# Side-chain replacements in a minibinder against a putative SnoaL-like enzyme

The target is a putative SnoaL-like aldol condensation-catalyzing enzyme from bacteria.

Target sequence: MKRGLSVAALAACALALVSARAPETLTTRNRAVVTDFARLFYTERKVRAAFERYVAADYIQHNPGILDGREAAIAMLEPKFSAPGASFDVKRILVDGDMAMIHLRGRPSPDNPGGAVADIYRLKDGRIVEHWDVLQPIQTQTVNPHPYF

Starting binder sequence: MDAKEVLEKYPGEEKLVEYMRGLSDRDFLIFASQVLSIEDDLDAKKTILRYAGENVKDPRIRNAAFYIGNGYAIYRENEEVRKALEEVQRKQ

Predicted starting complex, target first:
């Protein structure tokens, strides 16, 4: 007596296989890039490694105090990121297509409340090609009971 | 040579100004960023801000140095840097 798989069972297996092979979206690809960039750059503070891997050589900078280009940014940022006790605590990563925002607390030292930072990036071909930021000093006396994060 | 090594080798206003005169505008702004954002040497910060106001002719480079110094003054609540910025910007 021969017992084979039913047509319904074969169809269920085919649907599972199709679902497991769903195409990677631009947002999904760029989230993976930005997440690993954030680990290298903010968490591990490996500025050169992060920038060489994920930032275009001729990237465009919109912070009025930072020069355009990857090498200038490394030179300007690396001493700041390497300072003893500096920390960059990532709170949120948002990605939509070719745009990303990393919301973080940046502290120059453990005894400084630091700032709330939104770092905004445009990506092309898996690399950061453009950067903007917004910075806000953190205050402890506010009219609502909620933290900045 | 990083900014800390420069400050050790060129101590005081006269030597630091002489060092900065040898820099391109690009290299000046990189050096200024490192000192203004990071180093604890308030006299060096004031020297850099004065130098930018008095000797840097490109207004984009001068104003970028002032922007960096203003960020330090705000985030570190530093009155000496704030007053130095007010003085150099008033003369512009």
């Amino acid at each position: 007596m021969k017992r084979g798989l039913s047509v319904a069972a074969l169809a269920a297996c085919a649907l599972a296989l199709v679902s497991a092979r769903a195409p990677e979206t631009l947002t999904t690809r760029n989230r993976a890039v930005v997440t690993d960039f954030a680990r290298l750059f903010y968490t591990e503070r490996k500025v050169r490694a992060a920038f060489e891997r994920y930032v275009a050589a001729d990237y465009i900078q919109h912070n009025p105090g930072i020069l355009d280009g990857r090498e200038a940014a490394i030179a300007m940022l690396e001493p700041k990121f390497s300072a003893p006790g500096a920390s960059f605590d990532v709170k949120r990563i948002l990605v939509d297509g070719d745009m990303a925002m990393i919301h973080l607390r940046g502290r120059p030292s453990p005894d400084n409340p630091g700032g709330a930072v939104a770092d905004i990036y445009r990506l092309k071909d898996g690399r950061i090609v453009e950067h903007w930021d917004v910075l806000q000093p953190i205050q402890t006396q506010t009219v609502n009971p909620h933290p900045y994060f | 040579m990083d900014a800390k090594e420069v400050l050790e080798k060129y101590p005081g206003e006269e030597k630091l100004v002489e060092y900065m005169r040898g820099l391109s505008d690009r290299d000046f702004l990189i050096f200024a960023s490192q000192v203004l954002s990071i180093e604890d040497d308030l006299d060096a910060k004031k020297t850099i801000l004065r130098y930018a106001g008095e000797n840097v002719k490109d207004p984009r480079i001068r104003n970028a140095a002032f922007y960096i110094g203003n960020g330090y003054a705000i985030y570190r609540e530093n009155e000496e840097v704030r007053k130095a910025l007010e003085e150099v910007q008033r003369k512009q």

All structures and binding effects described here are predicted by computation, not measured in a laboratory.

## I30L

Probably, I30L leaves the binder holding the target much less tightly. In the parent, meaning the best design so far, I30 on binder helix 3 rests against target L67, A75 and M76. Leucine is equally large and nonpolar but branches farther from the backbone, so shape may matter here. The mutant has no reliable bound model in which to check this.

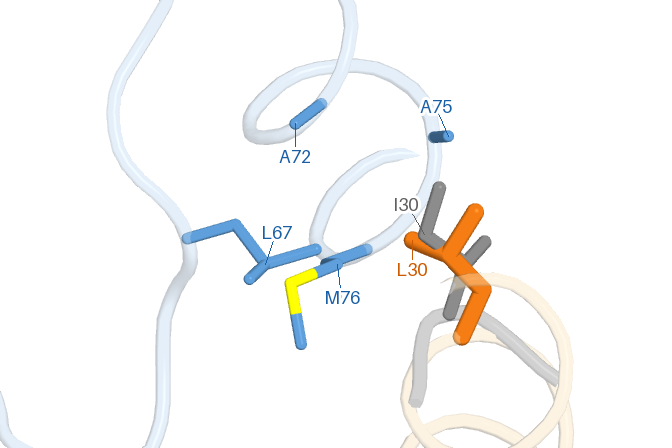
I30L near target L67, A72, A75 and M76, with the old side chain gray, the new one orange and target residues blue. These views use one predicted model apiece and draw its polar contacts as dashes; some don't hold up in repeat predictions, and the text doesn't count them.

## I30W

For the binder carrying I30W, predicted association is strongly disfavored relative to the parent. Tryptophan's rigid double ring may be too bulky for the space isoleucine fills beside target L67, A75 and M76. This is an inference, since the mutant cannot be placed on the target with confidence.

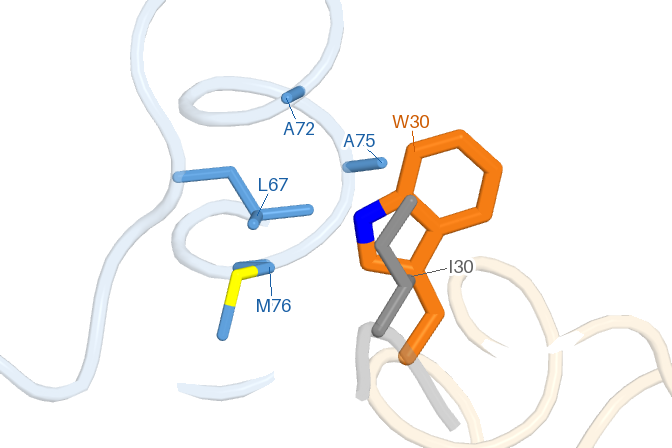
I30W with target L67, A72, A75 and M76.

## I30Q

With I30Q, computed binding suffers greatly, and no dependable arrangement of the complex emerges. Glutamine brings a polar amide to a nonpolar patch of the target. Burying that group would likely cost hydrogen bonds to water with little in return. The parent keeps I30.

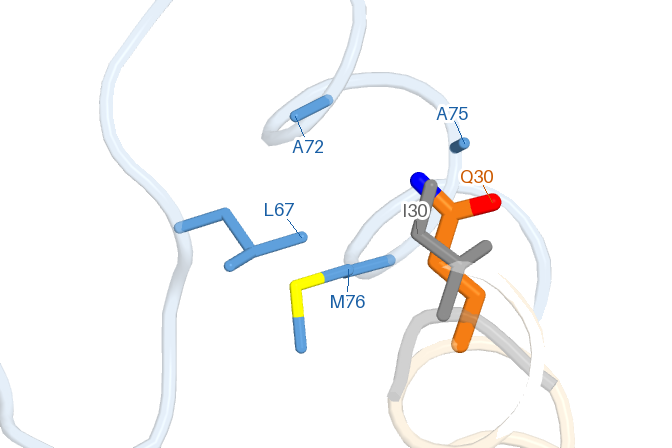
I30Q with target L67, A72, A75 and M76.

## Y67N

Y67N probably weakens the binder's hold on the target. In the parent, Y67 on binder helix 5 lies against target loop residues P64 and G65. Proline and glycine offer good surfaces for an aromatic ring, and the small, polar asparagine presumably covers them poorly. The mutant's position on the target is uncertain, and tyrosine stays.

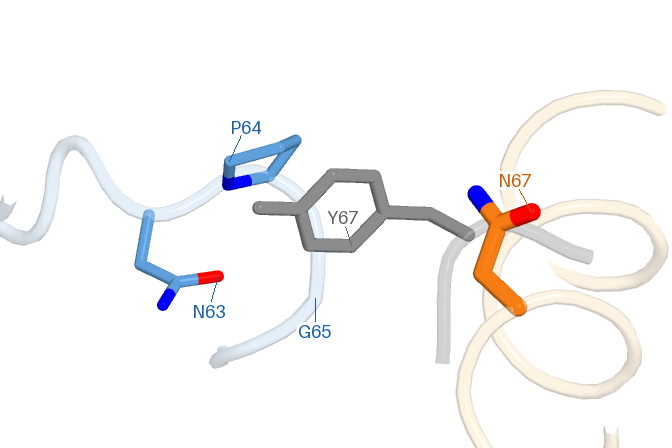
Y67N with target N63, P64 and G65.

## S33F

With S33F, modelled association is favored over the parent. The small serine on binder helix 3 touches only target M76. Phenylalanine keeps that contact and reaches target G65, I66 and L77, while binder S37 comes to rest against target K80. The ring appears to fill a largely hydrophobic space that serine leaves open. This mutant becomes the parent.

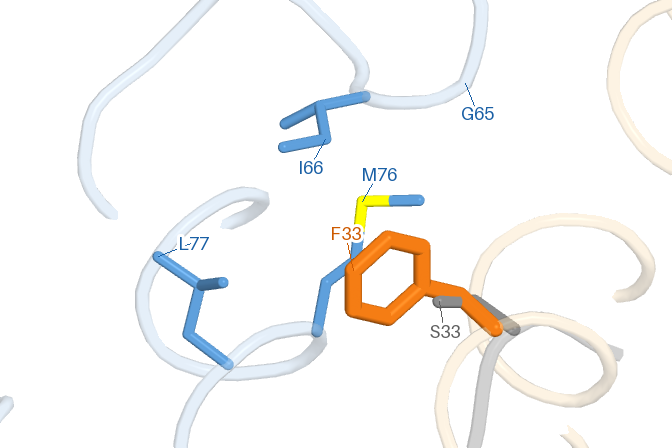
S33F with target G65, I66, M76 and L77.

## I30V

As for I30V, predicted binding suffers. Valine, one carbon shorter than isoleucine, still meets target A75 and M76 but loses L67. Binder R26 gains contact with target L67, and binder Q34 with target M76, without making up the difference.

Valine shares isoleucine's branch next to the backbone and retains a credible bound model, unlike leucine, tryptophan and glutamine. The site seems to reward both that branch and isoleucine's reach, so I30 remains.

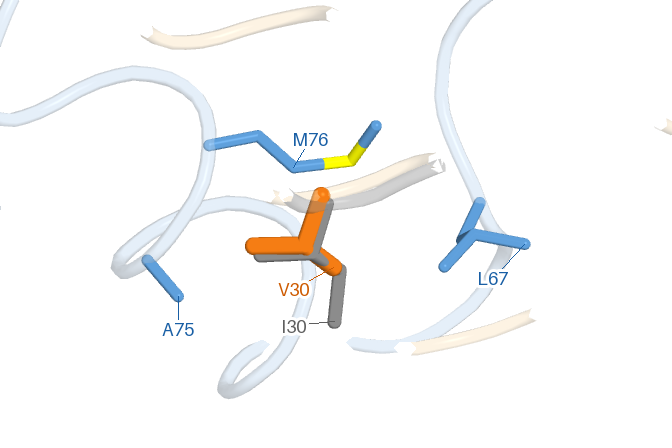
I30V with target L67, A75 and M76.

## I74V

I74V probably leaves the binder gripping the target about as tightly as before. At this position on binder helix 5, isoleucine and valine both lean on target P137, suggesting that the extra carbon contributes little. The same shortening can thus be costly at one site and neutral at another. With no clear gain, the parent keeps I74.

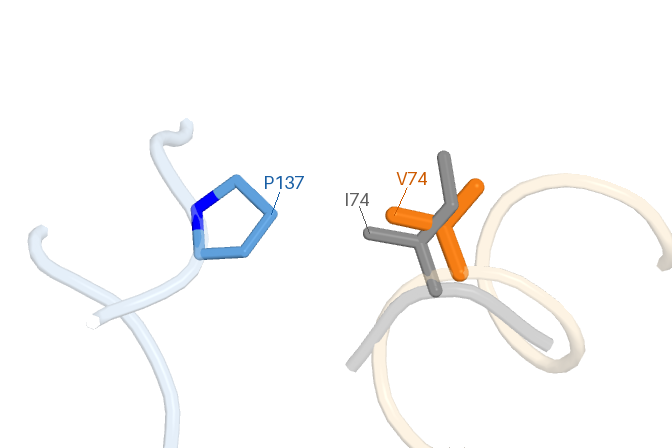
I74V with target P137.

## R26W and R76K

For the mutant carrying R26W and R76K, predicted association is heavily disfavored. In the parent, R26 on binder helix 3 only grazes target L67 and A72, while R76 on helix 5 lies against target P108. Tryptophan trades a flexible, charged chain for a bulky ring, and lysine keeps the charge but lacks arginine's flat guanidinium group. No trustworthy bound model results, and either replacement, or both, could be responsible. Neither is kept.

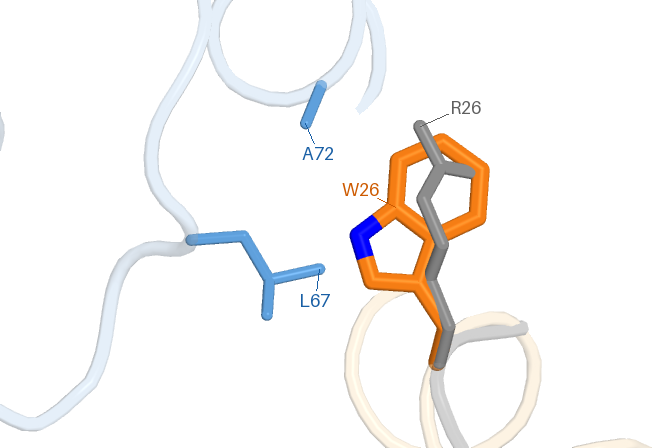
R26W with target L67 and A72.

## Y67W

In the case of Y67W, computed binding declines. Binder Y67 contacts target P64 in the current parent, and tryptophan spreads across N63, P64 and G65. The wider contact does not explain the result. Since asparagine also fares worse, this target loop may suit tyrosine's particular size and shape. Y67 is retained.

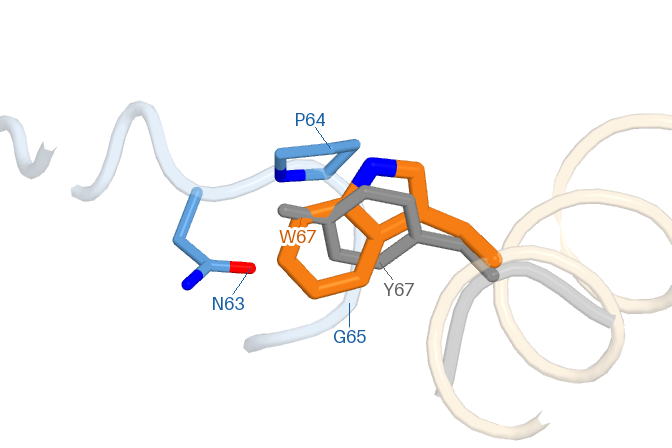
Y67W with target N63, P64 and G65.

## Q34R and I68Q

Together, Q34R and I68Q probably leave the binder holding the target more tightly. On binder helix 3, R34 preserves glutamine's hydrogen bond to the backbone of target A75 and its contact with P79. On helix 5, Q68 sits against target G65, as isoleucine does. Binder F33 and I38 also gain contact with target K80.

Long polar side chains can suit exposed backbone, and helix 3 may settle more snugly. However, the replaced positions keep the same partners, and neither replacement can be credited alone. Both pass into the new parent.

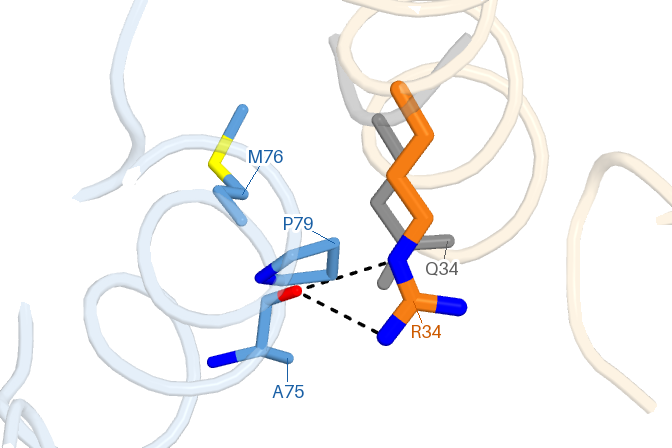
Q34R with target A75, M76 and P79.

## Y75F

For the binder carrying Y75F, association is predicted to be favored over the parent. Y75 on binder helix 5 contacts target G114, G115, L135 and P137, and makes a backbone hydrogen bond with target N112. Phenylalanine preserves that bond and most of the packing, exchanging G114 for Q136. Removing the hydroxyl may let the ring sit better on this largely nonpolar surface. F75 is carried forward.

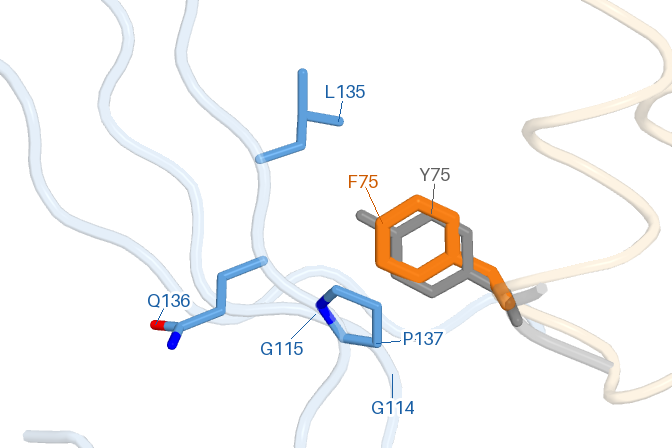
Y75F with target G114, G115, L135, Q136 and P137.

## R76V

With R76V, modelled binding suffers. Valine still touches target P108, as arginine does, but the neighboring binder F75 loses target Q136 and P137 and meets V117 instead. Binder Q68 also gains packing against target G65. One reading is that arginine helps keep the adjacent ring seated, a reminder that a replacement can act through its neighbors. The parent retains R76.

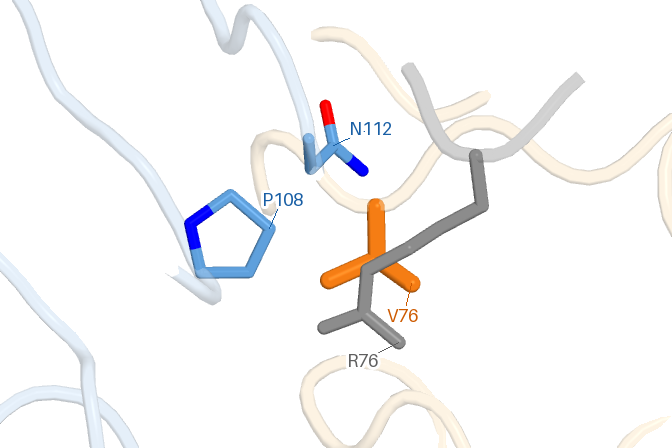
R76V with target P108 and N112.

## I74M and F75V

The pair I74M and F75V probably loosens the binder's hold considerably. Binder M74 keeps isoleucine's contact with target P137. Binder V75 retains target L135 and the backbone hydrogen bond with N112, but gives up G115, Q136 and P137 for P108 and G114. Valine seems too small to span the surface the ring covers, although methionine may share responsibility for the loss. Neither replacement is adopted.

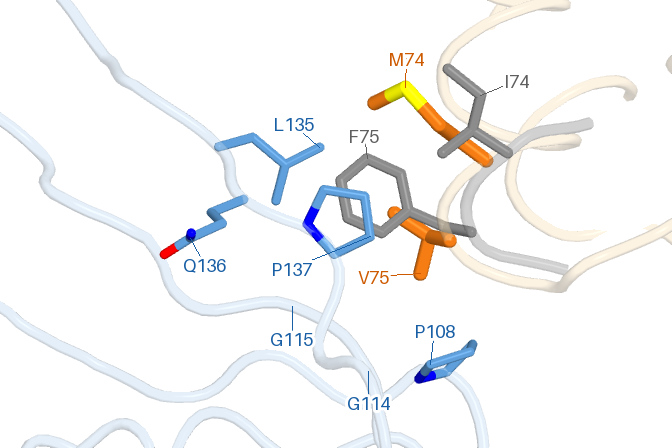
F75V and I74M with target P108, G114, G115, L135, Q136 and P137.

## G71W

For the G71W mutant, computed association is disfavored relative to the parent. G71 on binder helix 5 has no lasting contact with the target. Tryptophan reaches target L135 and P137, and binder F75 picks up target G114. Added contacts alone do not account for the decline, but the new ring may compete for surface that F75 already uses. Glycine stays.

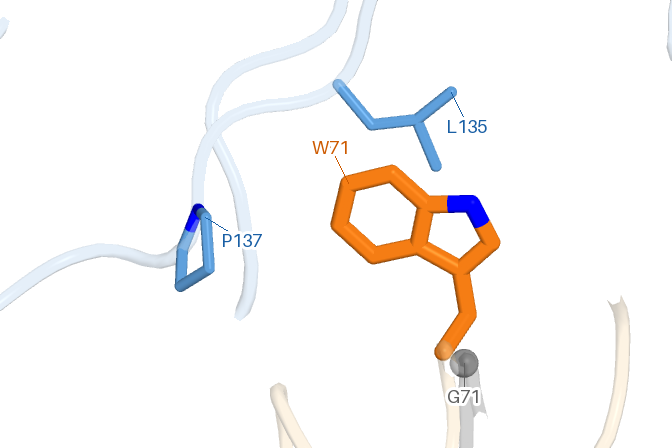
G71W with target L135 and P137.

## F75M

On replacing binder F75 with methionine, predicted binding suffers sharply. M75 keeps the backbone hydrogen bond with target N112 and the contact with P137, and adds G114, but loses G115, L135 and Q136. A flexible, nonpolar chain apparently cannot stand in for a broad, flat ring. Because the backbone bond survives with every residue tried here, the differences more likely arise from side-chain packing. F75 is kept.

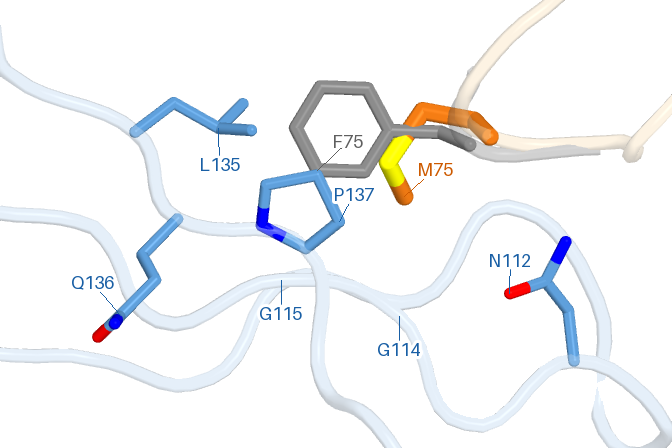
F75M with target N112, G114, G115, L135, Q136 and P137.

## The final design and what the target wants

The best design overall carries S33F, Q34R, I68Q and Y75F. It is predicted to bind far better than the starting design, and its interface is modelled with confidence.

Final binder sequence: MDAKEVLEKYPGEEKLVEYMRGLSDRDFLIFAFRVLSIEDDLDAKKTILRYAGENVKDPRIRNAAFYQGNGYAIFRENEEVRKALEEVQRKQ

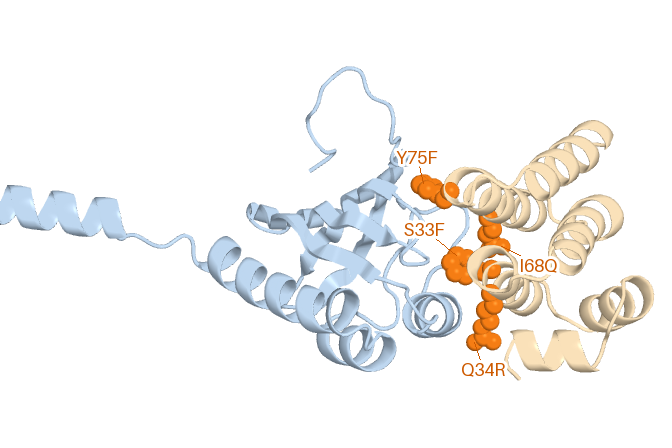
The whole final complex, with the target pale blue, the binder pale orange and the side chains that differ from the start as orange spheres.

On binder helix 3, the predictions favor close hydrophobic packing around target M76. Position 30 does best with isoleucine against target L67, A75 and M76, and position 33 with phenylalanine against target I66, M76, L77 and K80. Binder R26 and L29 also cover target L67, while binder I38 lies on target P79 and K80.

On helix 5, they favor phenylalanine at position 75, across target G115, L135, Q136 and P137, and tyrosine at 67, against target P64. Position 74 accepts isoleucine or valine beside target P137, and position 76 prefers arginine to valine beside target P108. The long polar residues R34 and Q68 are favored as a pair, and in the final model they hydrogen-bond to the backbone of target A75 and G65, respectively.

The predictions argue against reshaping, shortening, enlarging or adding polarity to binder I30, and against giving up the ring at 75. They also disfavor asparagine at 67, tryptophan at 67 or 71, and the combination of R26W and R76K. Added bulk pays off at 33, where there appears to be room for it, but touching more of the target does not by itself improve predicted binding.